Side-chain changes in a minibinder against a Leptospira nucleotidyltransferase

The target is a nucleotidyltransferase from Leptospira, possibly just one domain of it: MDLDLENLKEQIVALVHPRKIILFGSRANGTANDQSDYDILILMQNGTNKRAIAQFLYQNIENVDKPYDFIVATEETIEKYSNFPHLVYFHALKDGIELYAS

The starting design is a 93-residue minibinder: MSEKVEKLKAEIREALAGAERILNYLASRIDKLTPDQLRFFANFVKLYNASVALMNSGSEDERALRKAYVALKKYIRMYLRLYRDDDPPVPPK

Co-folded model of the target and the binder:
């Protein structure tokens, strides 16, 4: 268990109550090094202000010793874009690791 | 010193270069920034200056260096995701 990742996940859940959290990118596919970001897809319900959620998370997450990046999506975002192989949503859903589901 | 600390310092230098480009751009448009962008800019400047001071001190404190690195990366990501003042192209219909 990656303690920094578990800590990051727990904070996201407490702050925004997402539908899902998916780790993707190099830390999910085994190509990461010590300096790699946590690339996190956060799935929220429809009607969510995605920008406000991202801003709130960046302002309130603390004590994470590795870089991280958030992509906030809604169910509608996923419906529209998950079948586009060059977009992040495709790779996160296909190859990502689900860290949380409500 | 340790290979891990020297690699981290190299990453911090790269992050500082990126931060400097962002800050110079925002400074060139200071009169056009929203209040929210101004607060972001001010906080990023404080972080940038503190990080430069830490690097100039010759510190070998891995924990302090890592905190600076993570904070710099965070602010660069916040700019890219939230605070760019360039409008994106109109999405295709």
């Amino acid at each position: 268990m990656d303690l920094d990742l578990e800590n990051l996940k727990e904070q996201i859940v407490a702050l925004v109550h997402p539908r899902k959290i998916i780790l993707f990118g190099s830390r999910a596919n085994g190509t990461a090094n010590d300096q790699s970001d946590y690339d996190i897809l956060i799935l929220m319900q429809n009607g969510t202000n995605k920008r406000a959620i991202a801003q709130f998370l960046y302002q309130n997450i603390e004590n994470v010793d590795k870089p991280y990046d958030f992509i906030v999506a809604t169910e509608e975002t996923i419906e529209k874009y998950s079948n586009f192989p060059h977009l992040v949503y495709f790779h996160a859903l296909k190859d990502g690791i689900e860290l949380y589901a409500s | 010193m340790s290979e891990k600390v020297e690699k981290l310092k190299a990453e911090i230098r790269e992050a500082l270069a990126g931060a400097e480009r962002i800050l110079n751009y925002l400074a060139s448009r200071i009169d056009k920034l929203t209040p929210d962008q101004l607060r972001f800019f001010a906080n990023f400047v404080k972080l940038y200056n503190a990080s430069v001071a830490l690097m100039n001190s010759g510190s070998e404190d891995e924990r302090a260096l890592r905190k600076a690195y993570v904070a710099l990366k965070k602010y660069i990501r916040m700019y890219l995701r939230l605070y760019r003042d360039d409008d994106p192209p109109v999405p295709p219909k």

The site includes a target helix carrying R51, A54, Q55 and Y58, a loop and strand running from D65 through P67 to I71, and a polar loop with D34, Q35 and D37. The binder meets this surface mainly with helix 3. All structures here are computed, and each effect on binding is a judgment from a prediction model's rating of the interface, not a measurement. Each trial starts from the best design so far, called the parent.

Trial 1 is L82V, near the end of binder helix 3, and it is predicted to boost binding greatly. Leucine lies against target R51, A54 and Q55. Valine gives up the packing against R51 but keeps the rest, including a backbone hydrogen bond with R51. Binder R84 and D86 gain backbone hydrogen bonds with that same arginine, and binder R81 reaches target Y58. The shorter side chain probably lets the helix end and the following loop settle closer. L82V is carried forward.

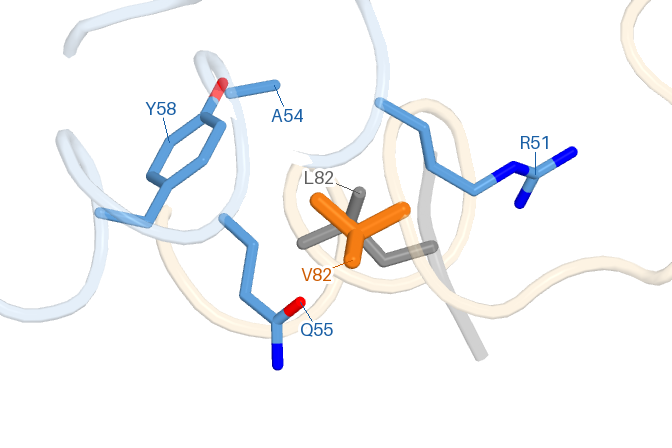
L82V beside target R51, A54, Q55 and Y58, with the old side chain in gray, the new one in orange and target residues in blue. Here and below, any dashes link polar atoms that lie close in one sampled model; only those that persist from model to model count as bonds in the text.

Trial 2, K74M in the middle of helix 3, scores far below the parent. Lysine rests against target Y58 and hydrogen bonds to its backbone. Methionine touches target Y58, P67 and Y68 but cannot donate that bond, and the contacts of P89 and V90 in the binder's tail rearrange. Extra nonpolar contact seems a poor trade for the polar anchor, and K74 stays.

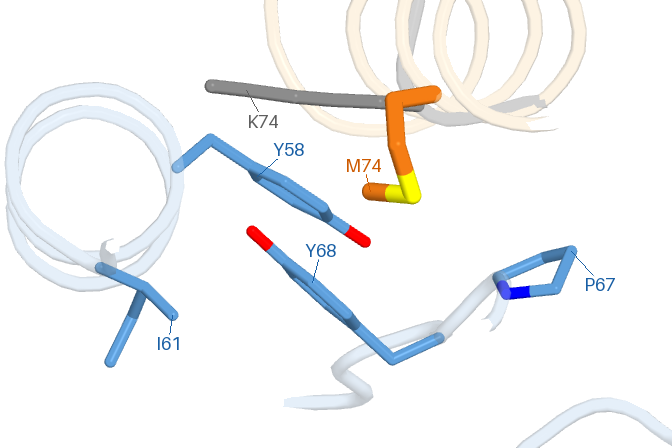
K74M with target Y58, I61, P67 and Y68.

In trial 3, V82S is expected to hurt badly. Serine retains the backbone bond with target R51 but loses valine's packing against A54 and Q55, and D36 in binder helix 2 loses its hydrogen bond to target Q55. A small hydroxyl side chain is presumably a poor cover for the exposed methyl group of A54.

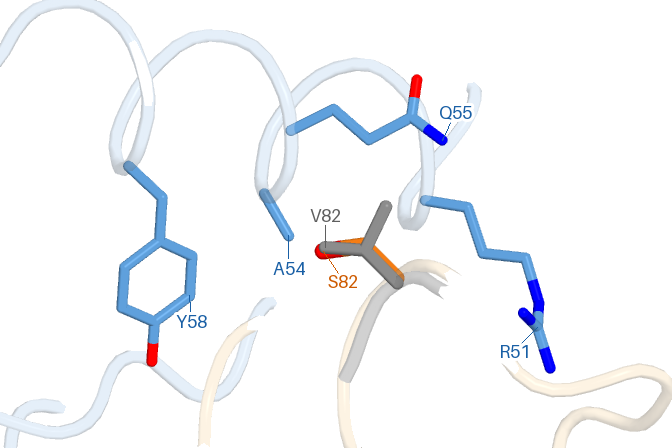
V82S with target R51, A54, Q55 and Y58.

Trial 4 puts D85I in the loop after helix 3, and the design ranks lower. Aspartate only grazes target R51, and isoleucine makes no lasting contact. Binder D87 gains a salt bridge with R51, but binder V82 and R84 lose their backbone bonds with it, and the bond from binder D36 to target Q55 goes too. The aspartate may matter indirectly, through the shape of the loop.

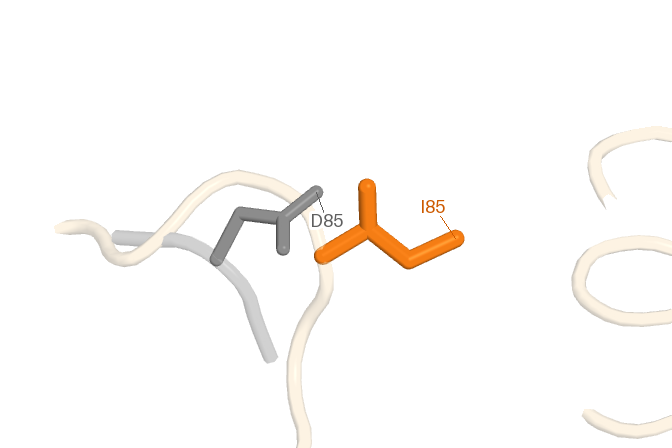
D85I, with no target residue near enough to be drawn.

With V82I in trial 5, the design is predicted to bind more weakly. Isoleucine keeps the packing against target A54 and Q55 and adds Y58, yet binder positions 82, 84 and 86 all lose their backbone bonds with target R51, and binder D36 lets go of Q55. The loop bonds are also missing with leucine, which suggests that a single extra carbon holds this end of the binder too far out.

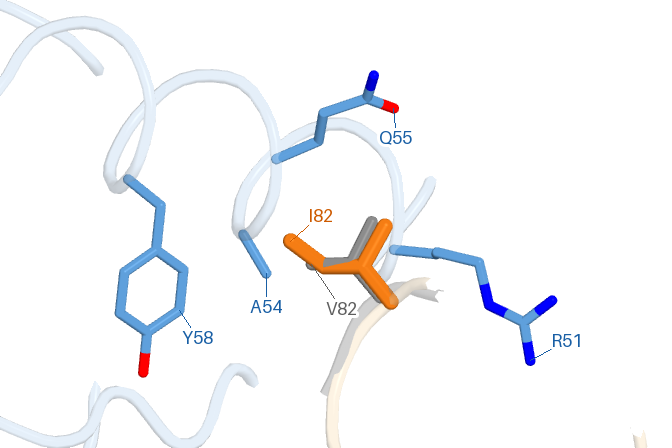
V82I with target R51, A54, Q55 and Y58.

Trial 6, V82Q, is predicted to diminish binding sharply. Where valine sits against target A54 and Q55, the glutamine variant cannot be placed reliably, so there are no new contacts to interpret. A longer, polar side chain plausibly fits this close approach poorly.

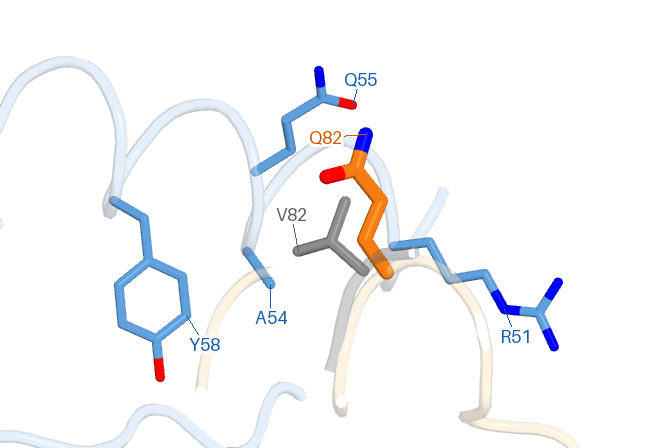
V82Q with target R51, A54, Q55 and Y58.

Trial 7 makes K7T in helix 1 and scores about level with the parent. Lysine only brushes target N33, and threonine has no persistent contact, so there appears to be little to gain or lose. The parent keeps K7.

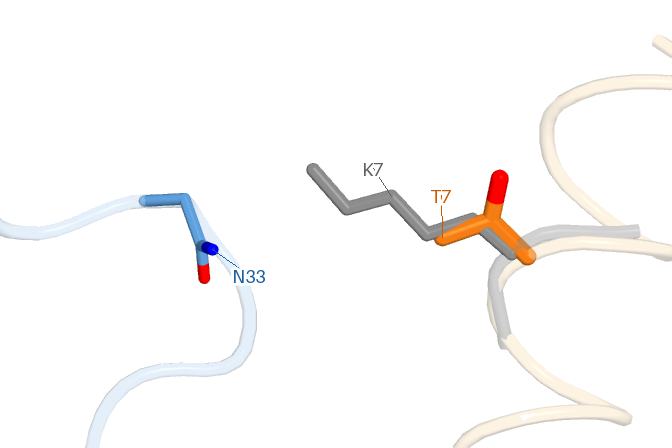
K7T with target N33.

K74R, in trial 8, is expected to hurt. Arginine keeps the positive charge but trades lysine's contacts with target Y58 for hydrogen bonds to target Y68 and the backbone of I61. Binder V90 also comes away from target I71. Both replacements at position 74 lose the bond to the Y58 backbone, so lysine's particular reach probably counts for more than charge alone.

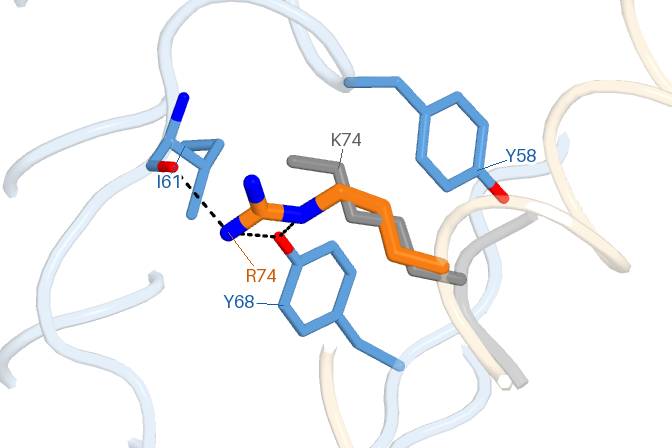
K74R with target Y58, I61 and Y68.

Trial 9 combines a helix 3 change with a loop change, M78V/D86G, and ranks far lower. Valine still touches target Y58 as methionine does, and glycine keeps aspartate's backbone bond with target R51. Binder P92 loses contact with target H91, but that hardly explains so large a drop. Valine is a weaker helix former and glycine loosens a loop, so either change or both could be responsible.

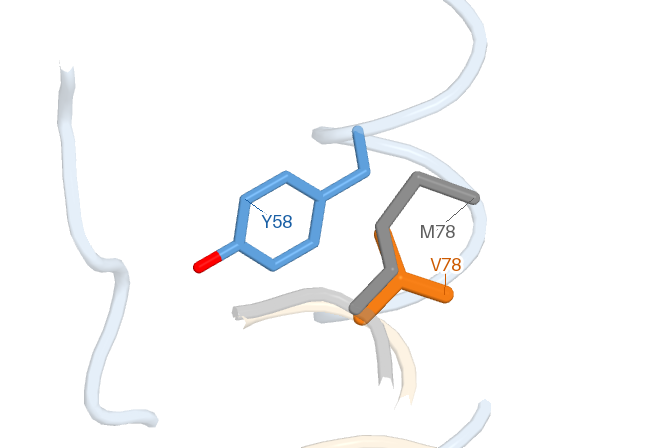
M78V with target Y58.

Trial 10, Y69S in helix 3, leaves predicted binding essentially unchanged. Tyrosine lies against target Q35 and P67 and hydrogen bonds to the Q35 backbone, while serine holds on to neither residue. Binder K73 loses its salt bridge with target D37, and binder D87 gains one with target K50. Either the gain offsets the losses or these contacts contribute less than their appearance suggests. The change is not kept.

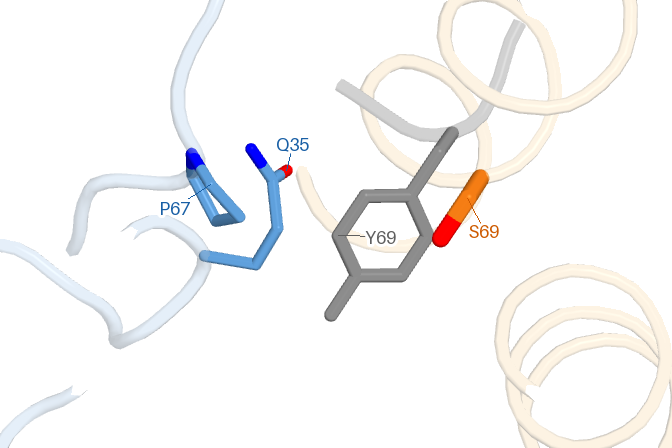
Y69S with target Q35 and P67.

In trial 11, V82K scores far below the parent. Valine's contacts with target R51, A54 and Q55 give way to an arrangement too uncertain to read. As a matter of general chemistry, lysine is long for this spot and would bring a positive charge close to R51.

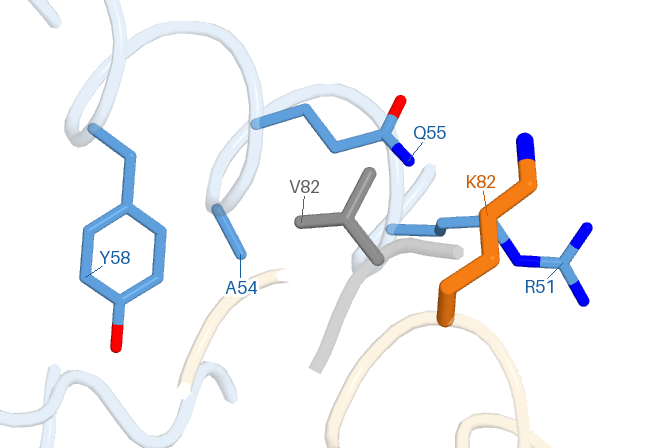
V82K with target R51, A54, Q55 and Y58.

Trial 12 is V82G, and this design is predicted to bind much more weakly. Glycine makes backbone hydrogen bonds with target R51 and Q55 but has no side chain to replace valine's packing. The surroundings shift: binder Y83 switches from target Q55 to Q59, binder D36 releases Q55, and binder R81 bonds to the backbone of target F70. As with serine, hydrogen bonds apparently cannot make up for leaving target A54 uncovered.

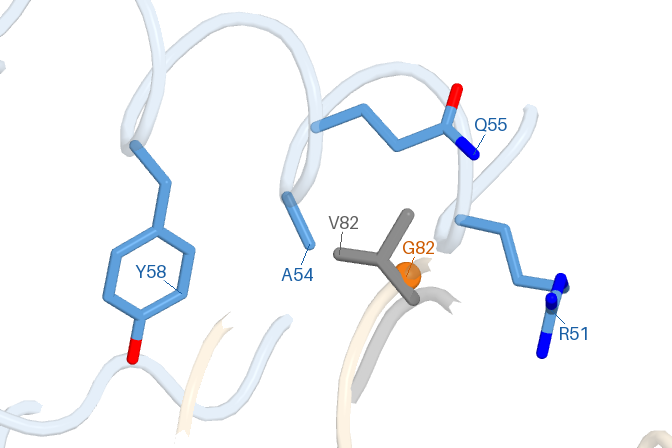
V82G with target R51, A54, Q55 and Y58.

Trial 13, E6R/E11S in helix 1, is expected to help. Position 6 has no stable contact with the target as either glutamate or arginine. E11 has none in the parent either, whereas S11 settles against target Q35. The pair also makes the binder more positive, which may suit a site bearing the acidic D34, D37 and D65. Neither change is tested alone, so the credit cannot be divided. Both go into the new parent.

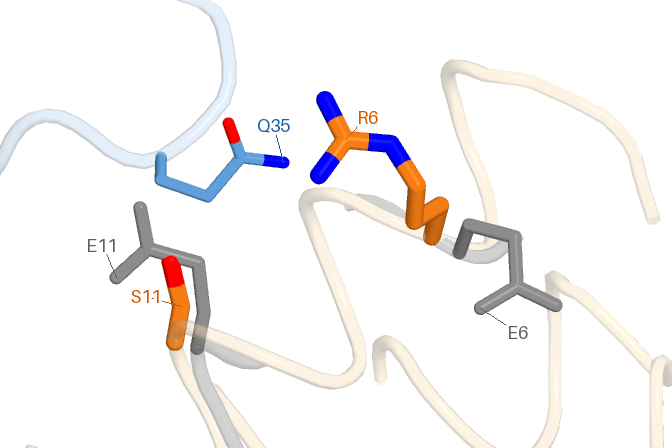
E6R/E11S with target Q35.

S11H, in trial 14, ranks lower than this parent. Histidine touches target Q35 just as serine does, but binder Y69 loses its hydrogen bond to the Q35 backbone. The ring may crowd the target loop. Since Y69S removes the same bond at no evident cost, that loss alone is an incomplete explanation.

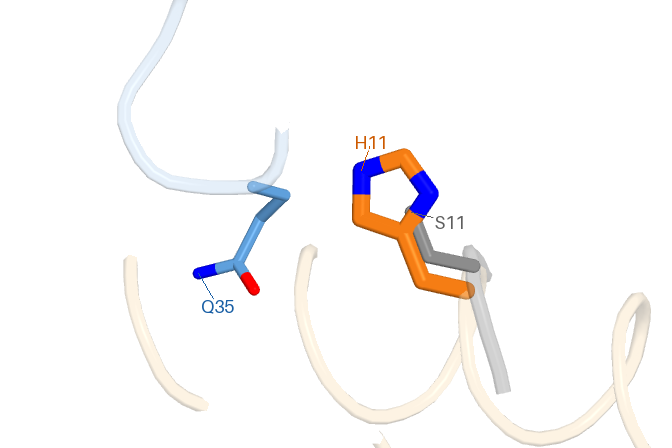
S11H with target Q35.

Trial 15 makes R81N in helix 3 and is predicted to diminish binding greatly. Arginine stretches across target Y58 and I71 and forms a salt bridge with D69. Asparagine instead hydrogen bonds to target Y58, D69 and the backbone of F70. Binder V82 also loses its bond with target R51, and binder P89 leaves target Y81. A short, neutral amide seems unable to replace arginine's combination of charge and long packing surface.

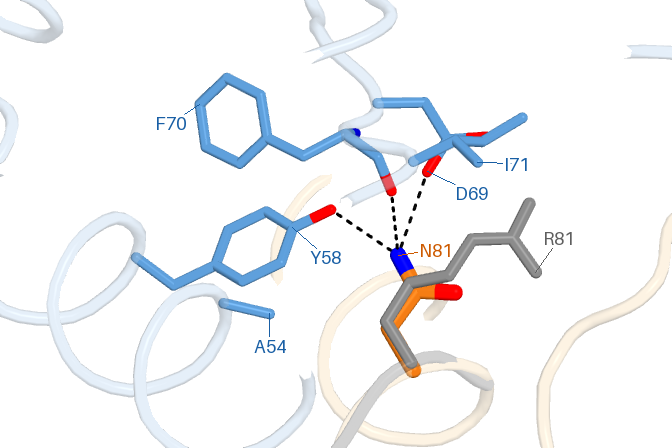
R81N with target A54, Y58, D69, F70 and I71.

Trial 16 makes R77Y, a helical turn away, and the design is predicted to bind more tightly. Arginine forms salt bridges with target D37 and D69 and lies against Y58 and D69. Tyrosine gives up the bridges, hydrogen bonds to D37 and fits among target D37, Y58, Y68 and D69. The ring probably fills this space more completely while its hydroxyl still offers the aspartate a partner. R77Y is carried forward.

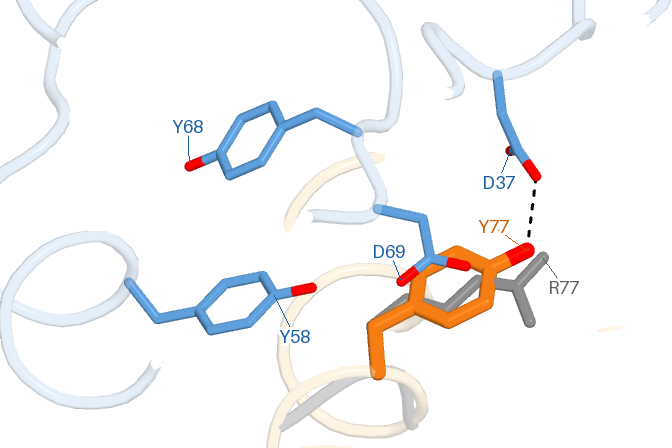
R77Y with target D37, Y58, Y68 and D69.

Trial 17, Y83F at the end of helix 3, scores below the parent. Tyrosine hydrogen bonds to target Q55, which phenylalanine, lacking the hydroxyl, only skims. Binder R84 and D86 lose their backbone bonds with target R51, and binder R66 loses its bond to the backbone of target D34. The hydroxyl likely helps seat the helix, and Y83 stays.

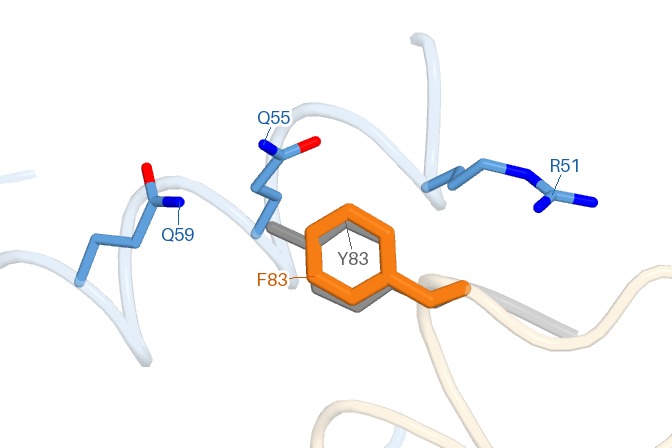
Y83F with target R51, Q55 and Q59.

The best design overall comes from trial 16 and carries E6R/E11S/R77Y/L82V. It ranks far higher than the start, and its interface is predicted with confidence.

Its sequence is: MSEKVRKLKASIREALAGAERILNYLASRIDKLTPDQLRFFANFVKLYNASVALMNSGSEDERALRKAYVALKKYIYMYLRVYRDDDPPVPPK

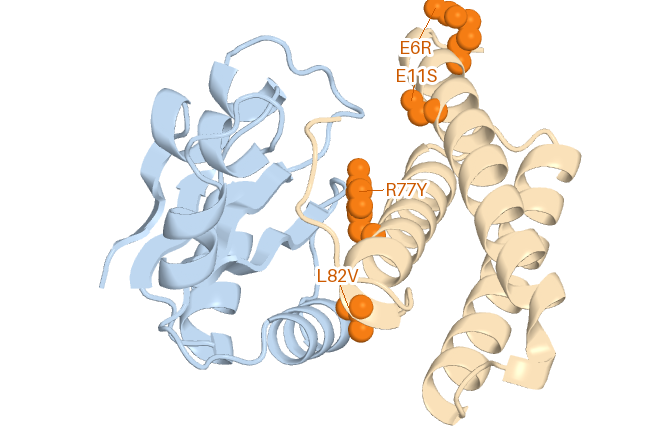
The whole final complex, with the target in pale blue, the binder in pale orange and the side chains that differ from the start as orange spheres.

Against this target, the predictions favor a binder whose helix 3 fits closely around target Y58 and carries the interface through positions 74, 77, 81, 82 and 83. Binder position 82 does best with a compact hydrophobic side chain against target A54 and Q55. Valine ranks above the larger leucine and isoleucine, and far above glycine, serine, glutamine and lysine. The other preferences are lysine at 74 for the backbone of target Y58, tyrosine at 77 to fit among target D37, Y58, Y68 and D69, arginine at 81 to cover target I71 and pair with D69, and tyrosine at 83 to bond with target Q55.

Around that core, the predictions favor serine over histidine at binder position 11, in company with R6, and tolerate K7T and Y69S. They argue against D85I and the M78V/D86G pair, and more generally against disturbing the backbone bonds that tie the helix end and its loop to target R51. They also caution against choosing a side chain simply because it touches more of the target: at binder positions 74 and 82, variants that reach additional residues but lose a well-placed hydrogen bond are expected to bind more weakly.